Biochemist: The target is an Actinoplanes serine/threonine protein kinase, possibly just one domain: MQQIEITHEGVSVTSRSDPLMSLFGTEMRPGVTDVVNLPWAEITRITLTRFDVPPGYPRSTSLEIDVAWGEYVTVHEDAEGFAAAVRELCRLSGRPITEDGPIWPAPDGS

The starting binder is an antibody Fv: VH: EVQLQQSGAELVRPGALVKLSCKASGFTFTDYFMHWVKQRPEQGLEWIGRIDPRYGNAIYDPKFQGKASITADTSSNTAYLQLSSLTSEDTAVYYCARALGIFTKNTMAYWGQGTSVTVSS VL: DIQMTQSPASLSVSVGETVTITCRASENINKALAWYQQKQGKSPQLLVYAASKLADGVPSRFSGSGSGTQYSLKINSLQSEDFGNYYCQHKYSRDSLTFGGGTKLEIK

Modelled complex:
Amino acid sequence: MQQIEITHEGVSVTSRSDPLMSLFGTEMRPGVTDVVNLPWAEITRITLTRFDVPPGYPRSTSLEIDVAWGEYVTVHEDAEGFAAAVRELCRLSGRPITEDGPIWPAPDGS
Amino acid sequence: EVQLQQSGAELVRPGALVKLSCKASGFTFTDYFMHWVKQRPEQGLEWIGRIDPRYGNAIYDPKFQGKASITADTSSNTAYLQLSSLTSEDTAVYYCARALGIFTKNTMAYWGQGTSVTVSS
Amino acid sequence: DIQMTQSPASLSVSVGETVTITCRASENINKALAWYQQKQGKSPQLLVYAASKLADGVPSRFSGSGSGTQYSLKINSLQSEDFGNYYCQHKYSRDSLTFGGGTKLEIK
């Protein structure tokens, strides 16, 4: 379960895993919530990417957030706040909303 | 407690196929990338590829295209590495490794104990 | 592919000394670099990621630094448990995560 929010400082991504429950309702492993805050200065590029979802379920969309130190964060379209984040990123970059391709930062329109 | 338990040693003939397993526990299997790494005797480490277990999509280093196949079974929390058309160059220890976190997908923080594969003529 | 040149290939030092191991990338990898330790007969262990961030549980005598194409792992006050092999790895590409050739650290 993912959540994405565009903030003044950058992009916040929350990842949540539910507790693992036994057949008898006993908690076998606790749930975990992780929050990653990505300042704008650390983000190099954000791209909408479409891909096939195995097994054979066609087409899913994700935000791929490249970070300056070589990692990346993938936020899938079922994340809470996904559509709002895409709209805000496109607004901030001056880019049109598309199904695929770069959405932030603003185009190199020198 | 994060644990990666790898399958036992394999002694196989050239031209054969082997499938290695890496059973995960102590974390949500679908949340983290799973990597495979090769180490030949007295040699360094080679990255083979990785899988996103949630979607089952794998990416391979070009050197292992056609040699390696990485899969995951979310019902058993197990990642697999299949090696085909084995030669003496495939004699190595193979490690599985879990990514550090959601942000650090290509940082291999938790390692299995390794599986030795010996290809004998 | 990004090539990683690690040096030295081997090093023999005494307990208490300071050791520096270097990695050079064939192109800018923008701190997308990790360091691993592998003791004889054991699995690799993460020491440093993002060039300079220590993994949990790693002693503070280890430190990573560098930018661009040049990176270093430093071990202050070397301990007897520090012997083994050390590897850098770039993680700048999504489909090629190349390791350095390794440094064998032997304690005199």

Where is the site?

Structural biologist: It spans target strands around Ser15, Val36, Glu64 and Val73, plus nearby loops. Binder residues carry H: or L: for heavy or light chain, numbered sequentially along each; unprefixed residues are the target's. All structures and binding changes here are computed, not measured.

Biochemist: How would you describe the impact of H:T107I on predicted binding?

Structural biologist: The start has no reliable pose, so the threonine's contacts are unknown. The predicted impact is negligible. The pose stays unresolved, and the start remains the parent, our best design so far.

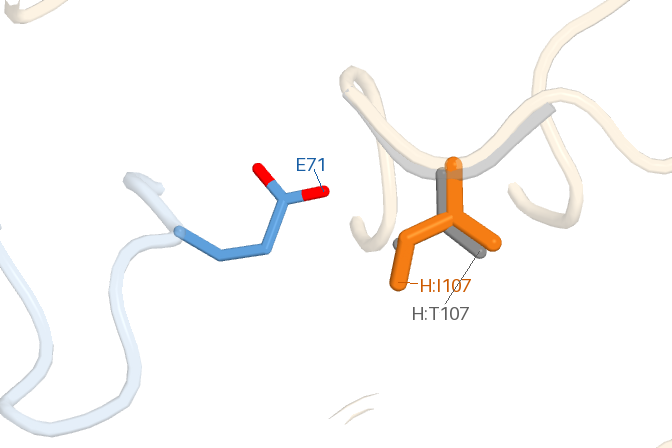
H:T107I with target Glu71, showing the old side chain in gray, the new in orange and the target in blue. Throughout, dashed lines are the polar contacts of just the one model drawn; the description keeps to bonds found in a majority of the models.

Biochemist: Is H:G26L/R54Y/N57T an improvement or a regression?

Structural biologist: The old contacts are again unknown. It's a predicted improvement and becomes the parent. H:Tyr54 rests against His76 and hydrogen-bonds to Asp78, while H:Leu26 and H:Thr57 only graze the target. The tyrosine may help, but no substitution is isolated.

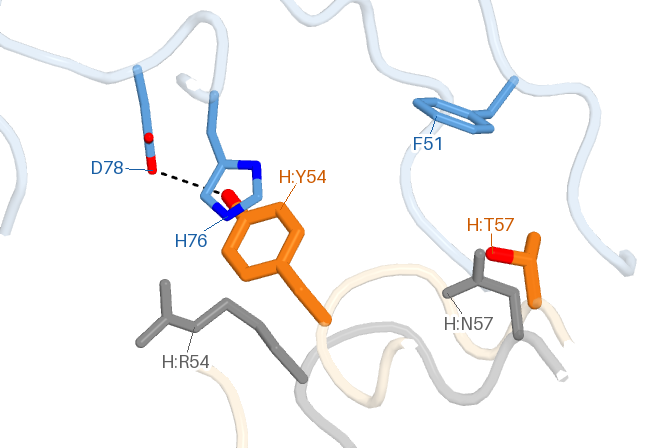
H:R54Y/N57T with target Phe51, His76 and Asp78.

Biochemist: Is the antibody predicted to bind better with L:R94W?

Structural biologist: L:Arg94, though near the like-charged Arg45, forms salt bridges with Glu64 and Asp66 and leans on Tyr72. No, predicted binding is worse. The pose becomes uncertain, plausibly because tryptophan cannot pair with those acids.

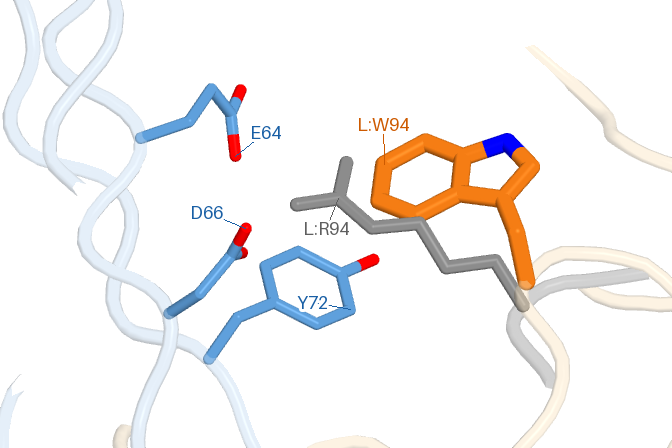
L:R94W with target Glu64, Asp66 and Tyr72.

Biochemist: Is H:Y55D an upgrade?

Structural biologist: H:Tyr55 sits against Phe51, Ser62 and His76, hydrogen-bonding to the histidine. No, it's a predicted downgrade, without a dependable pose. A short, charged side chain probably cannot replace the ring's packing.

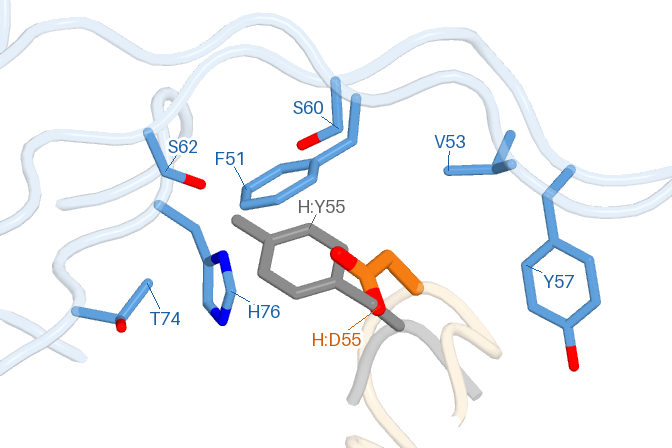
H:Y55D with target residues including Phe51, Ser62 and His76.

Biochemist: What impact does H:D31N have?

Structural biologist: H:Asp31 only brushes Ser15. The expected impact is negligible, so the parent stays. Asparagine hydrogen-bonds to Ser17 and H:Ile102 reaches Asp34, apparently adding little.

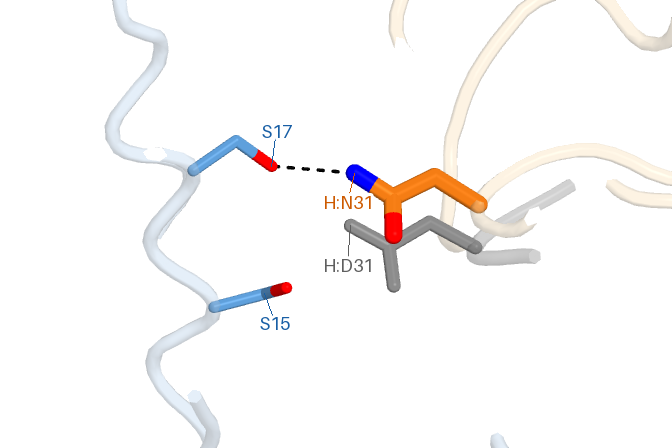
H:D31N with target Ser15 and Ser17.

Biochemist: Is the H:Y54K/F103Y mutant an improvement or a regression?

Structural biologist: H:Tyr54 engages His76 and Asp78; H:Phe103 covers Val36 and Val73. A predicted regression, with no settled pose. Losing a ring or bringing a hydroxyl to the valines could each be responsible.

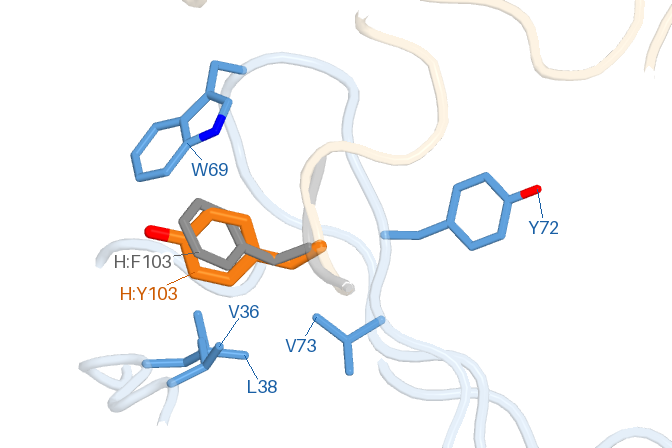
H:F103Y with target residues including Val36 and Val73.

Biochemist: Is it expected to bind better with L:N30G?

Structural biologist: L:Asn30 hydrogen-bonds to the Ala68 backbone. No, modelled binding is about the same, and asparagine stays. Glycine skims Ala68 and Trp69. H:Phe103 gains Asp34 while H:Lys105 loses Val73 and Thr74, perhaps an even trade.

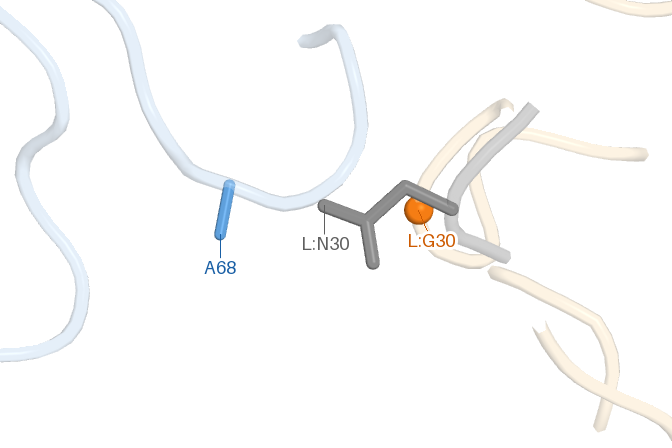
L:N30G with target Ala68.

Biochemist: Is H:Y55W/L:N30G an upgrade?

Structural biologist: The tyrosine meets Phe51, Ser62 and His76; the asparagine, Ala68. No, it's a predicted sideways move and isn't kept. Tryptophan retains Phe51 and the His76 hydrogen bond, trading Ser62 for Val53, while glycine again makes slight contact. Another aromatic seems tolerable in this parent.

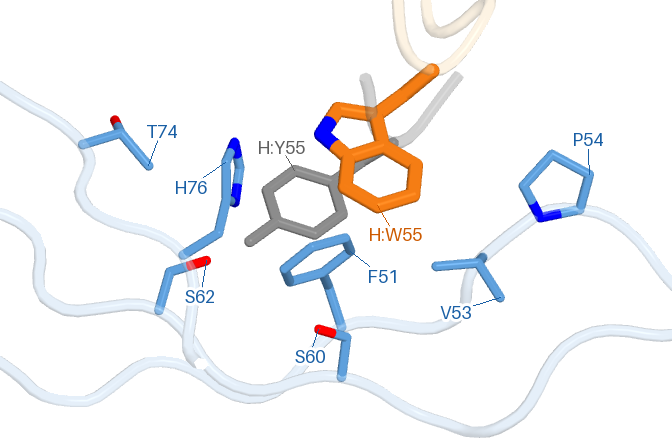
H:Y55W with target residues including Phe51, Val53 and His76.

Biochemist: How would you describe the impact of H:Y54W/Y55S/F103I?

Structural biologist: The tyrosines share His76, and the phenylalanine covers Val36 and Val73. Negligible, by prediction; the parent stands. H:Ser55 makes little contact, but H:Trp54 meets Pro58, His76 and Asp78, and H:Ile103 adds Leu38, Val67 and Trp69. Those gains may offset the lost ring at H:55.

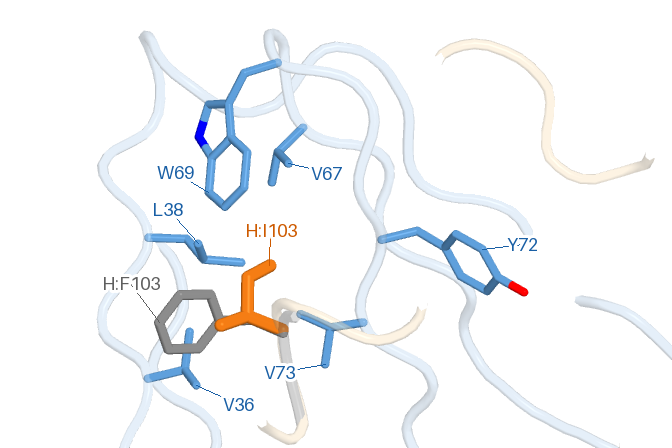
H:F103I with target residues including Val36, Leu38 and Val73.

Biochemist: Is H:I102P an improvement or a regression?

Structural biologist: H:Ile102, in CDR-H3, lies against Ser15 and Val36. A large predicted improvement, making this the parent. Proline contacts Ser15 and Asp34, both CDR-H2 tyrosines reach Arg59, and CDR-H3 gives up contacts with Glu71. Proline restricts the backbone, so it may favor a better-fitting loop shape.

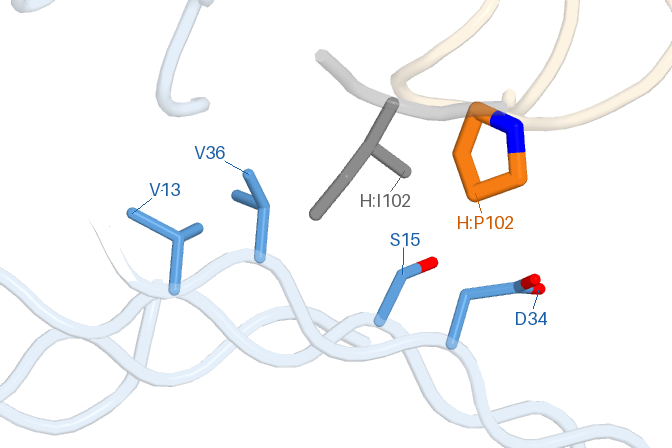
H:I102P with target Val13, Ser15, Asp34 and Val36.

Biochemist: Is it predicted to bind better with H:P102H?

Structural biologist: The proline rests on Ser15 and Asp34. No, predicted binding is far worse. No reliable pose remains, which fits a need for proline's compact, constrained shape.

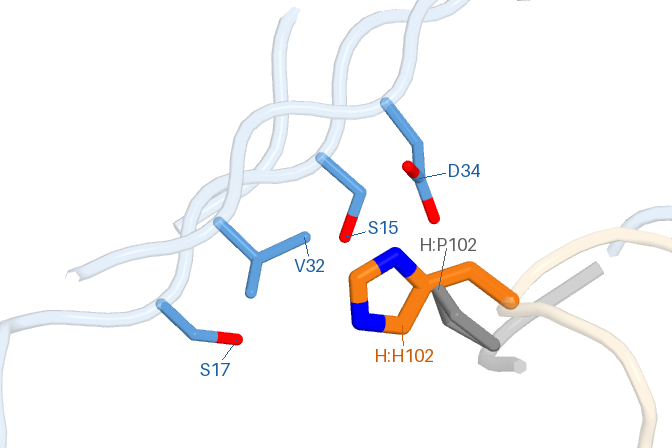
H:P102H with target Ser15, Ser17, Val32 and Asp34.

Biochemist: Is H:Y32F/L:R94K an upgrade?

Structural biologist: H:Tyr32 grazes Val32; L:Arg94 holds Glu64, Asp66 and Tyr72. No, it's a large predicted downgrade. Lysine keeps those partners, but H:Phe32 has no consistent contact and the CDR-H2 tyrosines lose Arg59. Preserving the salt bridges seems insufficient, though either substitution could be at fault.

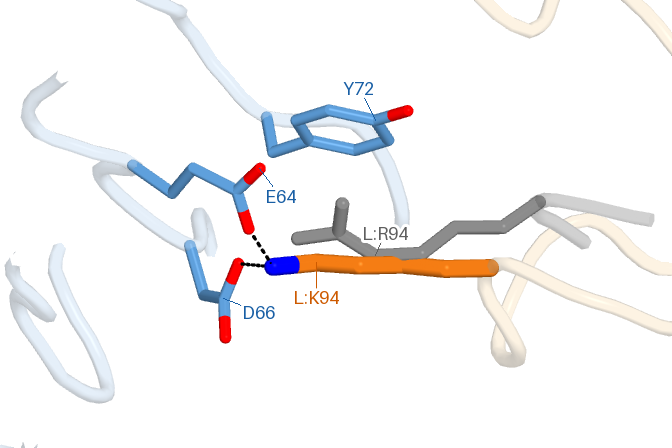
L:R94K with target Glu64, Asp66 and Tyr72.

Biochemist: What is the impact of L:R94I?

Structural biologist: The arginine bridges the same acids beside Tyr72. Strongly negative, the predictions say. The mutant cannot be placed reliably, probably because isoleucine leaves Glu64 and Asp66 without their positive partner.

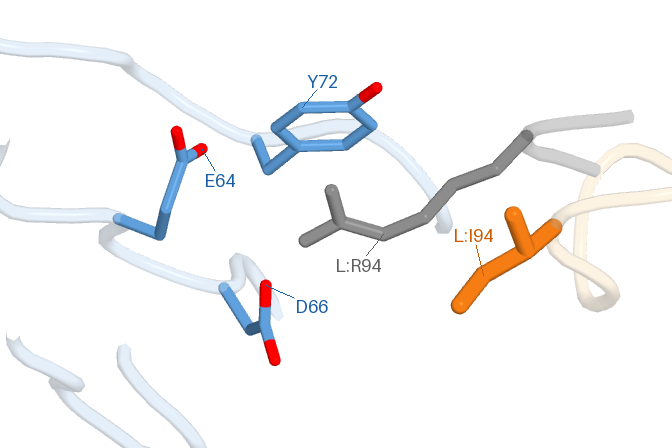
L:R94I with target Glu64, Asp66 and Tyr72.

Biochemist: Is H:F103I alone an improvement or a regression?

Structural biologist: H:Phe103 now spans Val13 to Ser15, Asp34 to Val36, and Val73. A large predicted regression. Isoleucine itself loses only Val35, but CDR-H3 returns to Glu71 and the CDR-H2 tyrosines leave Arg59. The ring may support the arrangement that comes with H:Pro102, which the earlier, neutral mutant containing this isoleucine lacks.

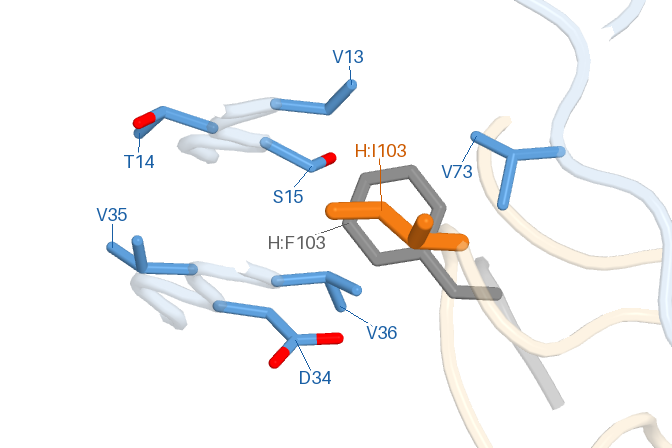
H:F103I with target residues including Val13, Val35 and Val73.

Biochemist: Is it expected to bind better with H:Y55M/G56D/F103I?

Structural biologist: H:Tyr55 now nestles among Phe51, Val53, Arg59 to Ser62 and His76, hydrogen-bonding to the Thr61 and Glu77 backbones. H:Gly56 brushes Pro54 and Tyr57, and H:Phe103 covers the valine-rich strands. No, expected binding is far worse. Methionine keeps only Phe51 and His76, aspartate finds no steady partner, and isoleucine keeps Val13, Val36 and Val73. Thinner packing on both patches probably contributes.

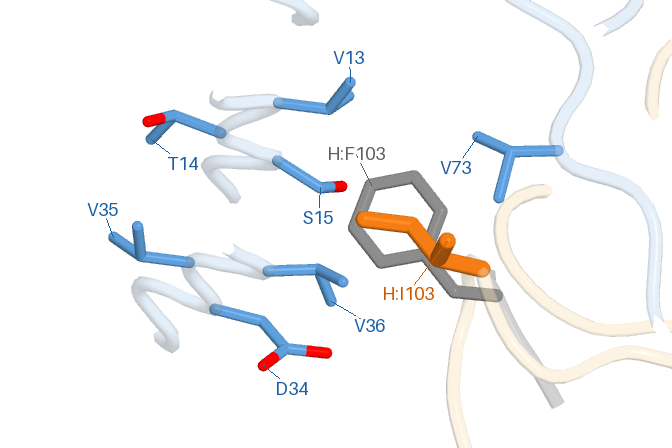
H:F103I with target residues including Val13, Val36 and Val73.

Biochemist: Is H:T28V/L:Y92K an upgrade?

Structural biologist: H:Thr28 lightly touches Ser17 and Arg29, and L:Tyr92 lies on Gly70. Yes, it's a predicted upgrade and the new parent. Valine makes the same faint contacts, and lysine has no stable ones, so the contacts don't explain the gain.

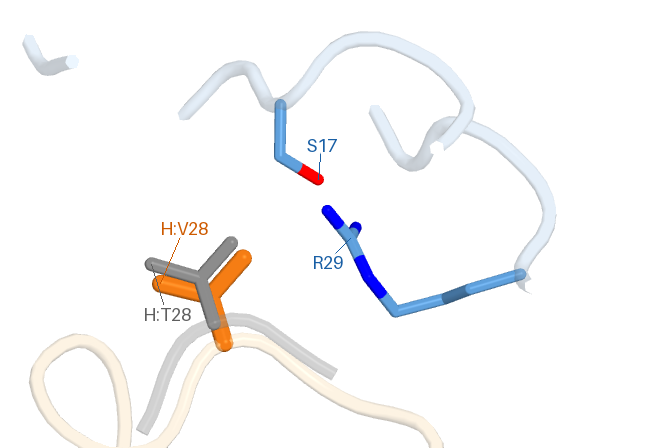
H:T28V with target Ser17 and Arg29.

Biochemist: How would you describe the impact of H:R50N/H:Y55W/L:R94L?

Structural biologist: H:Arg50 grazes Tyr72, H:Tyr55 fills its niche by Phe51 and His76, and L:Arg94 pairs with the acids. The predicted impact is strongly negative. Asparagine has no lasting contact, tryptophan packs less widely and swaps the backbone hydrogen bonds for one to Ser62, and leucine forfeits the salt bridges. Any of these could contribute.

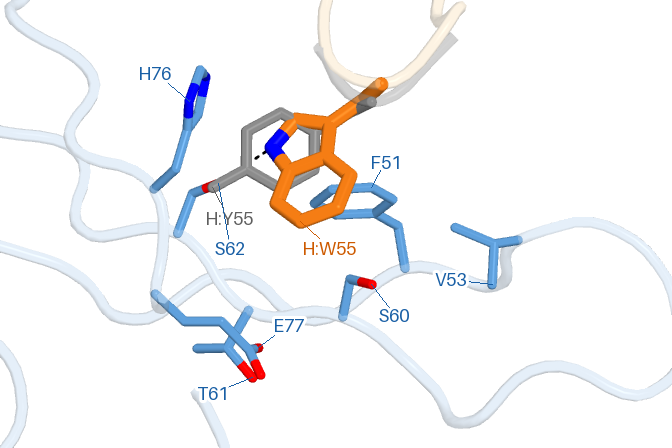
H:Y55W with target residues including Phe51, Ser62 and His76.

Biochemist: Which design is best overall?

Structural biologist: The one carrying H:G26L/T28V/R54Y/N57T/I102P and L:Y92K. It has a confidently modelled interface and is predicted to bind far better than the start: VH: EVQLQQSGAELVRPGALVKLSCKASLFVFTDYFMHWVKQRPEQGLEWIGRIDPYYGTAIYDPKFQGKASITADTSSNTAYLQLSSLTSEDTAVYYCARALGPFTKNTMAYWGQGTSVTVSS VL: DIQMTQSPASLSVSVGETVTITCRASENINKALAWYQQKQGKSPQLLVYAASKLADGVPSRFSGSGSGTQYSLKINSLQSEDFGNYYCQHKKSRDSLTFGGGTKLEIK

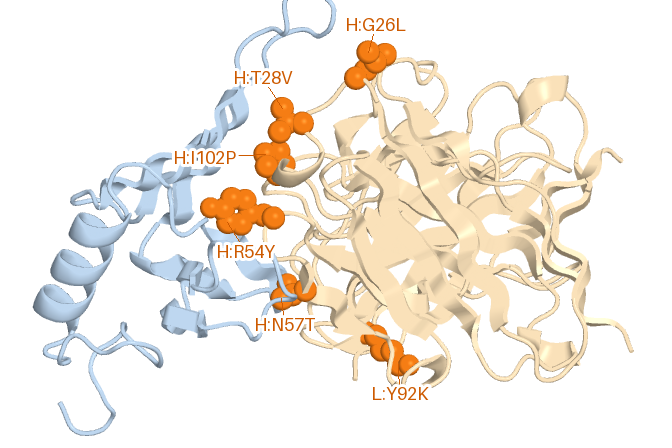
The final complex, with the target pale blue, the binder pale orange and side chains that differ from the start as orange spheres.

Biochemist: What does this target want from a binder?

Structural biologist: In CDR-H3, the predictions favor H:Pro102 against Ser15 and Asp34, followed by the flat, hydrophobic H:Phe103 across the valine-rich strands. In CDR-H2, they favor rings that also hydrogen-bond: H:Tyr54 to Asp78 and H:Tyr55 to the target backbone, both packed against Arg59 and His76. In CDR-L3, they favor the positive L:Arg94 facing Glu64 and Asp66.

They disfavor hydrophobic replacements at L:94, aspartate at H:55, histidine at H:102 and, with the proline present, isoleucine at H:103. Extra hydrogen bonds are no guarantee, since several mutants that gain them at Glu71 lose packing on Arg59 and are predicted to bind far worse.